# Swapping residues in a nanobody against a Legionella Cache domain

The target is the Single Cache domain-containing protein from Legionella israelensis.

Target sequence: MITNPLNKILFLILAVSFCLNAYGFDEETIKNSQLAVKMADNAISYYNQHGFKKTVAKINNNEPPFKVNEYTYTTLMNDHGIMLAHPAKPYLRNINLLKFYHTDPQGKKFIEKILYVAKKGGKWVHYHYRKPESKNHRKTHPKYIHPRILYIKPIPGTHLFFTVGFLTTAIH

Starting nanobody, numbered sequentially rather than by an antibody scheme: QVQLQESGGGLVQAGGSLRLSCAVSGITFSLADLYWYRQAPGKQRELVAIIEDDGMISYADSAKGRFTISRDNTKNTVYLQMDNLKPEDTAVYYCNAGRRGDEYWGQGTQVTVSS

Computed backbone of the complex, before any changes:
Amino acid sequence: MITNPLNKILFLILAVSFCLNAYGFDEETIKNSQLAVKMADNAISYYNQHGFKKTVAKINNNEPPFKVNEYTYTTLMNDHGIMLAHPAKPYLRNINLLKFYHTDPQGKKFIEKILYVAKKGGKWVHYHYRKPESKNHRKTHPKYIHPRILYIKPIPGTHLFFTVGFLTTAIH
Amino acid sequence: QVQLQESGGGLVQAGGSLRLSCAVSGITFSLADLYWYRQAPGKQRELVAIIEDDGMISYADSAKGRFTISRDNTKNTVYLQMDNLKPEDTAVYYCNAGRRGDEYWGQGTQVTVSS
């Protein structure tokens, strides 16, 4: 009897979605997390096909495949902490982020964590938005804005990596 | 209509403190980068501090160690706490918000530091 591979894929998708909901992530956050992985893979393919200059230009112009909604975006960095392309923050382009944020030790440590994760082959980085945490604050309260999540994807054979960032609306 | 309204300026003696506030409406505040600039008479406008949508901060050298930028997304307000004020800090202070490549400016608030 031939097993139905679509049913196995559907079960896996549902199981991942259930686990993320148990951590307090809403459906939009789960969708954007799955999308970030796809975007990173498309970014690698684009870079391999078109090279550095075209990739930088497309990211800076906030064009597909590097932009899919207002909560997600793609950047390009090198392993020394230089922001090589950014769709929304032109003041960071070609800037060493360790130097730019040196007056913010917490922010500098976050940049160092990004570089460490990129060196280890990528995956997820969670970073904390500076907010007061109330013991009685409701998790789903509309005004309770939470930290960003980054997906880090090194470009094989280079000193470069993509970051795919998104804002979550429900974070513990 | 995007509106930025600064407050909290005034006259203070050297060594004193002031807290500037900027209330922002008409944009999604939690996704905006917030800036403080200042302009002294006869000088160019200069960046004092930035706090980004994710809470990352950068200060100008002149502000480092004395000024603290913060934001409260529940009140759509960005603050500049200014401590150990000097006469050189006398300027009009402007709030600025950046979102999707657009910039929005407040009208400014006067800070005067007397010796």

Nothing here rests on measurement: every structure and every effect on binding is a prediction.

## 1. S58->L

The binder's S58, in CDR2, rests against the target's F100 and hydrogen-bonds to its backbone. Relative to the starting design, our first baseline, S58->L is predicted to strongly disfavor complex formation.

The variant cannot be placed reliably on the target. Leucine has no hydroxyl, and it probably crowds a spot where a small polar side chain reaches the target's main chain. We keep serine.

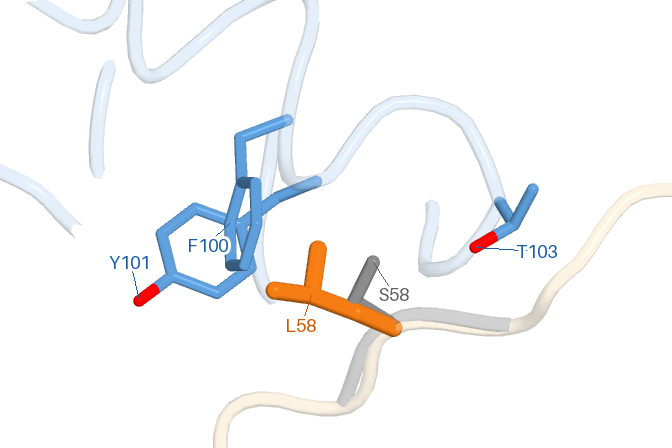
S58->L laid onto the earlier pose near target F100, Y101 and T103, with the old side chain gray, the new one orange and target residues blue. Here and below, any dashes link polar atoms that lie close in one sampled model; some don't hold up in repeat predictions, and the text doesn't count them.

## 2. E52->V, D54->K and I57->R

In CDR2, E52 forms a salt bridge with target K89 and hydrogen bonds with Y91 and Y101. D54 lies against target R148, while I57 touches target D104 and R130 and bonds to D104 through its backbone. Applied to this binder, the three swaps are predicted to be highly detrimental to binding.

No dependable pose emerges. Valine cannot make glutamate's polar bonds, and the new positive charges would sit near target arginines, but we cannot apportion the blame. The baseline stands.

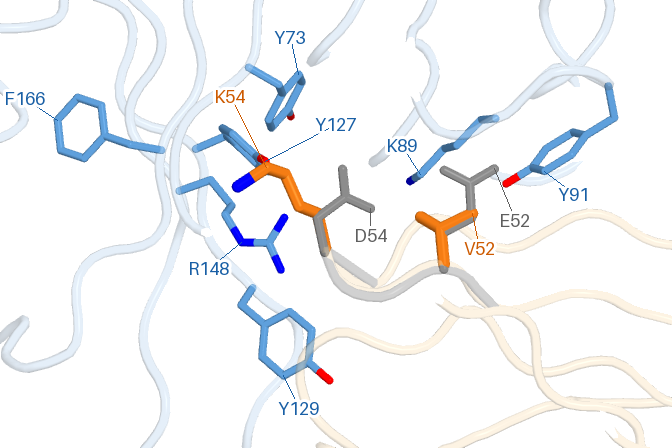
E52->V and D54->K laid onto the earlier pose, with target K89, Y91, Y127, Y129 and R148.

## 3. E52->D, D53->T and I57->T

Binder E52 bonds to target K89, Y91 and Y101, its neighbor D53 pairs with both K89 and R148, and I57 lies along target D104 and R130. The predicted interaction between the target and this variant suffers badly.

Its placement is again uncertain. Aspartate keeps the charge at 52 but is one carbon shorter, so it may fall short of its partners, and threonine at 53 cannot form salt bridges. None of the swaps is kept.

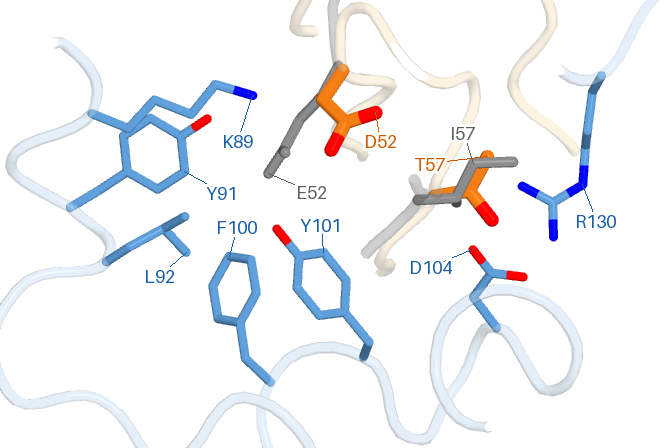
E52->D and I57->T laid onto the earlier pose, with target K89, Y91, Y101, D104 and R130.

## 4. Y35->T

The binder's Y35, at the end of CDR1, only grazes target Y91. Here Y35->T greatly raises predicted binding.

T35 makes no lasting contact, but the nanobody settles into a different position. Its D54 gains a salt bridge to target R148, M56 reaches target Y127, and N73 hydrogen-bonds to the backbone of target Y144. The benefit therefore looks indirect: removing a bulky ring may let the rest of the binding face seat better. This variant becomes the baseline.

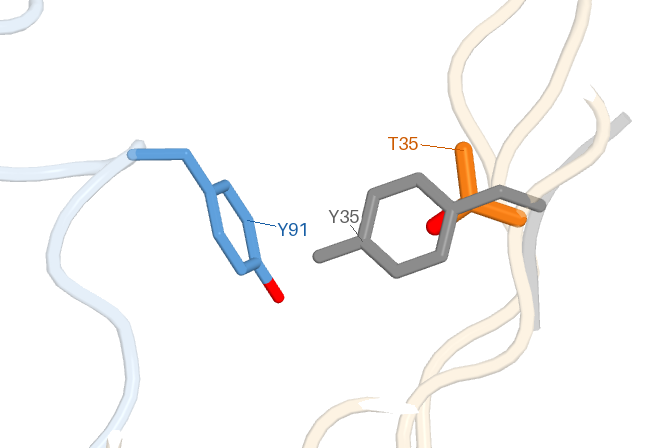
Y35->T beside target Y91.

## 5. E52->N

In the new baseline, binder E52 still pairs with target K89 and hydrogen-bonds to Y91 and Y101. If we introduce E52->N, we see much looser predicted binding.

The complex has no trustworthy pose, and this time a single swap is responsible. Asparagine is polar, but shorter and uncharged. Bridging the two tyrosines beside a lysine probably calls for both glutamate's reach and its carboxylate, so E52 stays.

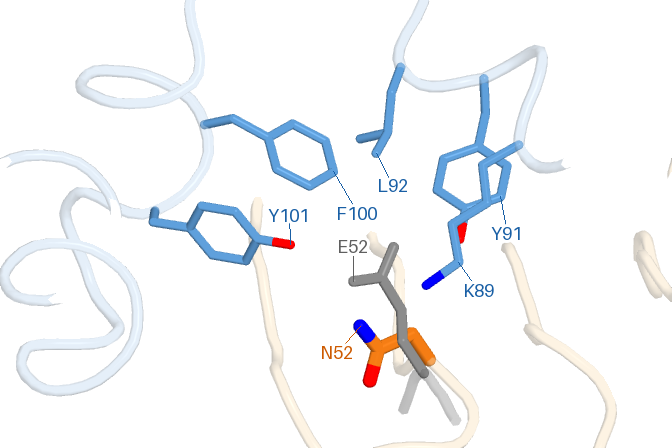
E52->N among target K89, Y91, L92, F100 and Y101.

## 6. L31->M, D54->R and S58->Y

L31, in CDR1, touches target Y71 and L167. Binder D54 lies against target Y127 and pairs with R148, and S58 bonds to the backbone of target F100. When these swaps are introduced, the modelled complex is far weaker.

The binder shifts. M31 meets target H141, and Y58 leans on target F100 and Y101 without serine's hydrogen bond. R54 touches target Y129 and Y144 and bonds to the Y144 backbone, but sits near the like-charged R130. Meanwhile, binder E52 loses target Y101 and D53 loses its salt bridge to K89. The new contacts apparently cannot repay that disruption, and the baseline is unchanged.

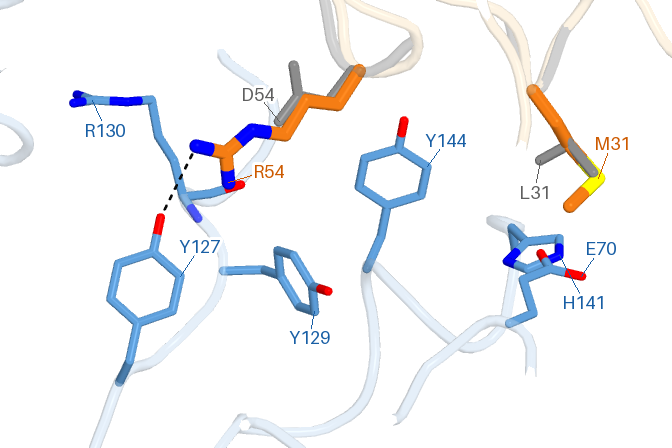
D54->R and L31->M, with the old binder laid onto the new pose, near target Y129, R130, H141 and Y144.

## 7. Y59->L

Y59, at the end of CDR2, touches target T103 and hydrogen-bonds to it through the binder's backbone. Relative to the baseline, Y59->L is predicted to disfavor complex formation heavily.

No reliable arrangement is found. The contacts explain this poorly, since leucine could make the same backbone bond. The ring may instead support the nanobody's own structure around CDR2. We retain tyrosine.

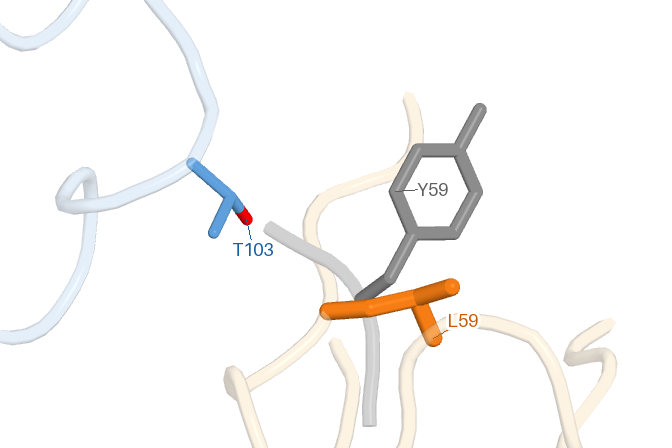
Y59->L beside target T103.

## 8. I50->N, E52->W, M56->F and I57->N

Binder I50 sits against target Y91 and F100, E52 bonds to K89, Y91 and Y101, and I57 runs along D104. Binder M56 nestles among target Y101, G107, F110, I111 and Y127. Applied together, these CDR2 swaps are predicted to be severely detrimental to binding.

The pose is left unresolved. Losing E52 could be enough, given trial 5, though a polar group at 50 and a rigid ring at 56 may also suit their largely nonpolar surroundings poorly. All four are discarded.

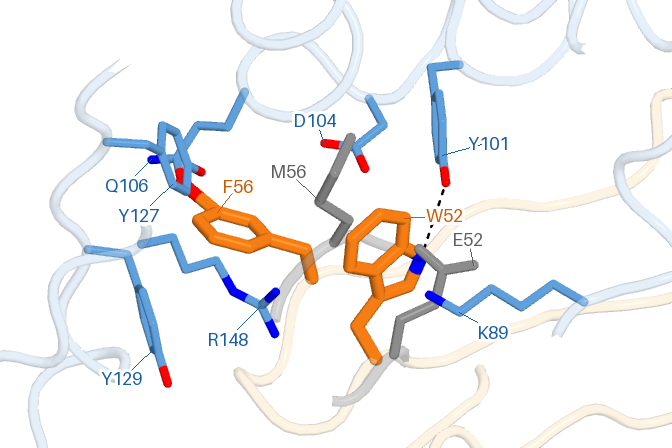
M56->F and E52->W with target K89, Y101, D104, Y127 and R148.

## 9. D33->V, R99->T and R100->K

D33, in CDR1, forms a salt bridge with target K89 and a hydrogen bond with Y91. In CDR3, R99 and R100 both pair with target E70. The interaction between the target and this variant is predicted to suffer greatly.

V33 still touches target K89 and Y91 but makes neither polar bond, and T99 has no steady partner. K100 touches target N62 and bonds to the backbones of E70 and T72. As the pose moves, binder M56, Y59 and N73 lose contacts. Removing the carboxylate at 33 is a plausible cause, although it is not isolated. We stay with the baseline.

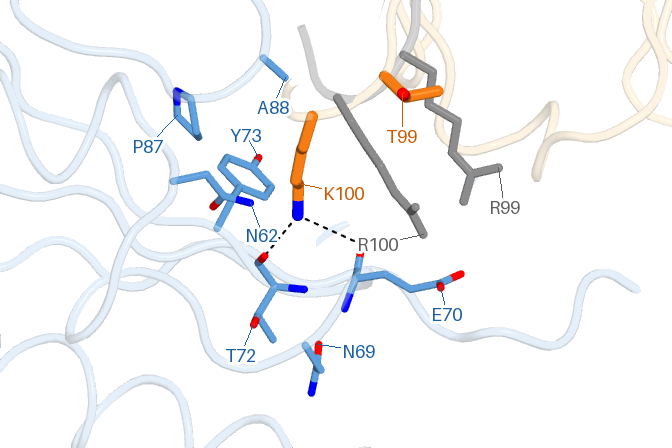
R100->K and R99->T near target N62, N69, E70, T72 and Y73.

## 10. D33->Y, I50->V, D54->E and M56->F

Binder D33 bonds to target K89 and Y91, and I50 touches Y91 and F100. Binder D54 pairs with target R148, while M56 occupies the pocket lined by F110 and I111. Here the four swaps lower predicted binding.

The nanobody is repositioned, with V50 keeping isoleucine's partners. Y33 lies against target P90 and Y91, giving up the salt bridge, and E54 moves to target Y144. F56 meets target F100, Y101 and D104 but not F110 or I111, which suggests that flexible methionine enters the pocket more easily than a ring. Nothing is carried forward.

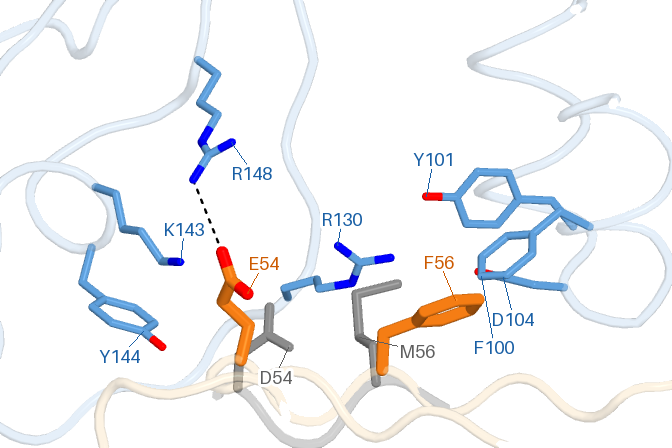
M56->F and D54->E, with the old binder laid onto the new pose, near target F100, Y101, D104, Y144 and R148.

## 11. I50->P

The binder's I50, at the start of CDR2, contacts the rings of target Y91 and F100. If we introduce I50->P, predicted binding is far looser.

P50 touches the same rings, but the pose changes. Binder L47 picks up target Y91, while binder L31, M56 and I57 lose side-chain or other close contact with target Y71, Y127 and D104, respectively. Proline restricts the backbone and lacks an amide hydrogen, so it may distort the strand leading into the loop. Isoleucine stays.

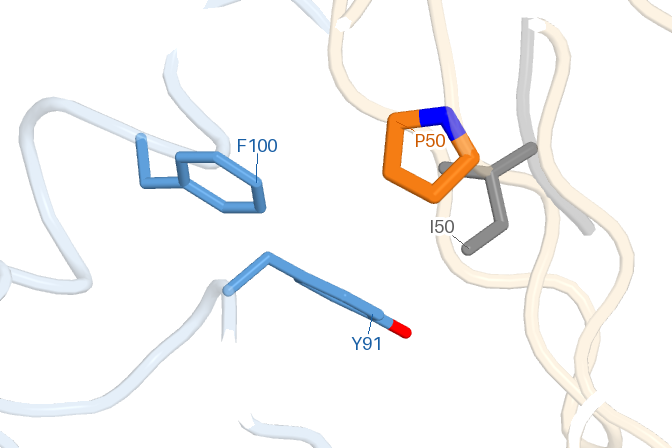
I50->P beside target Y91 and F100.

## 12. D54->S, G55->R, I57->V and R99->F

Binder D54 pairs with target R148 and touches Y127, and G55 brushes D104 and I145. Binder I57 bonds through its backbone to target D104, and R99 pairs with E70. When these four swaps are introduced, the modelled complex is tighter.

S54 only skims the target, and F99 finds no regular partner. V57 preserves the backbone bond, while R55 touches target Y129 but approaches the like-charged K131. Binder L31, N73 and T74 also lose contacts. These changes do not explain the gain, though they suggest that the salt bridges at 54 and 99 are dispensable. All four swaps enter the baseline.

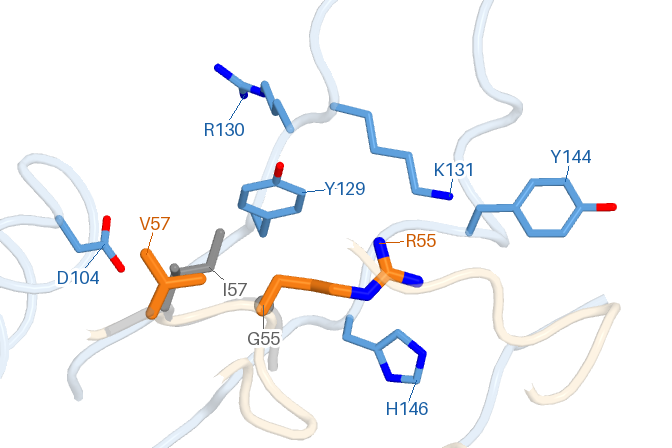
I57->V and G55->R near target D104, Y129, R130 and K131.

## 13. L31->Y, D33->I and S54->E

Binder L31 now only grazes target L167 and T168, and S54 lightly touches Y127, Y129 and R148. Binder D33 retains its bonds to target K89 and Y91. Relative to the baseline, this combination is predicted to strongly disfavor complex formation.

The variant has no credible pose. As in trials 9 and 10, a loss accompanies removal of D33's charge, though the larger side chains at 31 and 54 could contribute. The baseline holds.

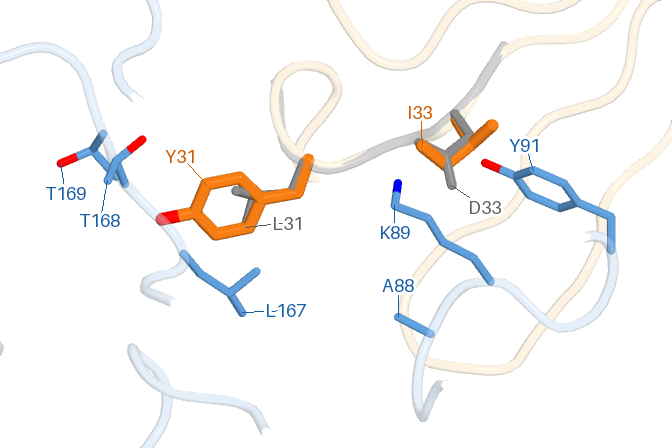
D33->I and L31->Y laid onto the earlier pose, with target K89, Y91, L167 and T168.

## 14. R55->G, V57->I and R100->Y

Binder R55 lies on target Y129 near K131, V57 bonds through its backbone to D104, and R100 pairs with E70. The first two swaps restore starting residues. Applied to this binder, the set is predicted to be beneficial for binding.

The pose adjusts, and the binder's Y100 settles against target N62, K67, E70, Y73 and A88, hydrogen-bonding to N62 and the N69 backbone. G55 removes the like-charge pairing, and I57 keeps the bond to D104. Binder N73 regains its bond to target Y144, although Y59 draws away from T103. The tyrosine's broad footprint is an attractive explanation, but the reversions may share the credit. This becomes the baseline.

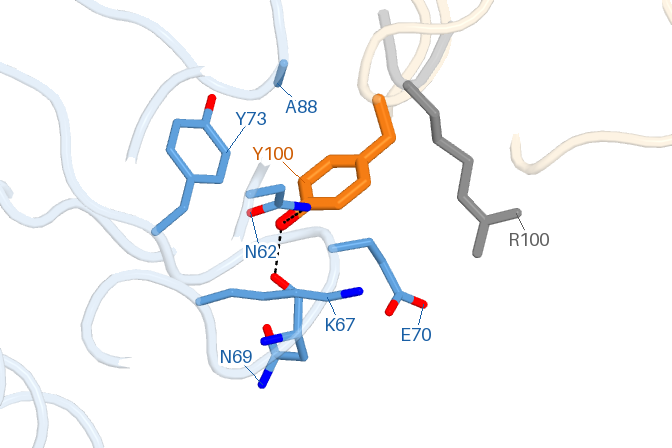
R100->Y among target N62, K67, N69, E70, Y73 and A88.

## 15. I51->T, I57->V, S58->E and Y59->P

Binder I51 touches target P142, I57 bonds to D104, S58 bonds to the F100 backbone, and Y59 just brushes T103. The predicted interaction between the target and this variant suffers severely.

No pose can be trusted. V57 was tolerated in trial 12, so suspicion falls on the other swaps, particularly at 58 and 59, where single replacements were already costly. We keep the baseline.

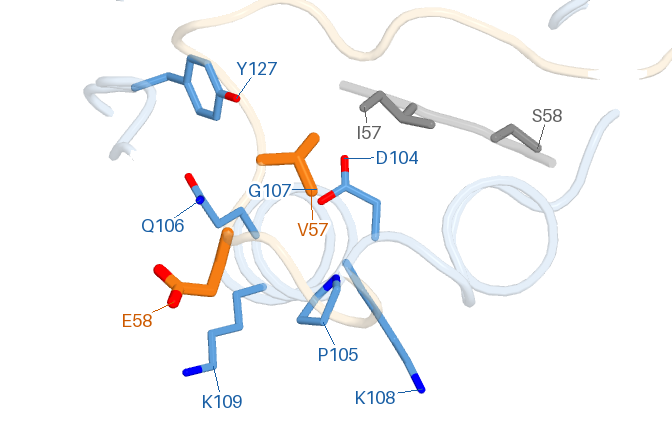
I57->V and S58->E laid onto the earlier pose, with target D104, P105, Q106, G107 and Y127.

## What the predictions favor

The best design comes from trial 14 and differs from the start by Y35->T, D54->S, R99->F and R100->Y. Its interface is modelled with confidence, and it is predicted to bind far better than the starting nanobody.

Final sequence: QVQLQESGGGLVQAGGSLRLSCAVSGITFSLADLTWYRQAPGKQRELVAIIEDSGMISYADSAKGRFTISRDNTKNTVYLQMDNLKPEDTAVYYCNAGFYGDEYWGQGTQVTVSS

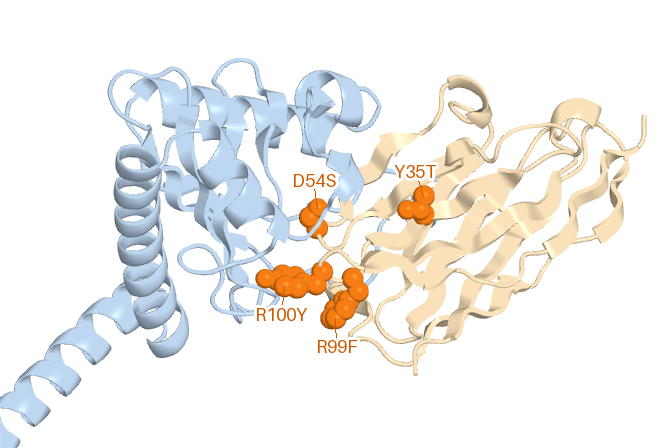
The whole final complex, with the target pale blue, the binder pale orange and side chains that differ from the start as orange spheres.

The predictions favor an interface centered on CDR2, with acidic side chains facing the target's basic residues and tyrosines. Binder D33 serves target K89 and Y91, D53 bridges K89 and R148, and E52 reaches Y91 and Y101. Of these, only E52 was tested alone.

Beside them, the target appears to want a nonpolar side chain at binder position 50 against Y91 and F100, a flexible methionine at 56 in the F110 and I111 pocket, and a small hydroxyl at 58 for the F100 backbone. Position 57 bonds to target D104 through its main chain and accepts isoleucine or valine. Binder framework residues 70 to 73 add contacts along target T140 to Y144.

Small residues are favored at binder positions 35 and, less certainly, 54. Tyrosine at 100 appears to suit the target patch around N62 and E70, whereas position 99 needs no charge. The changes to avoid are removing the acids at 33, 52 and 53, enlarging 58, replacing Y59, and putting proline at 50.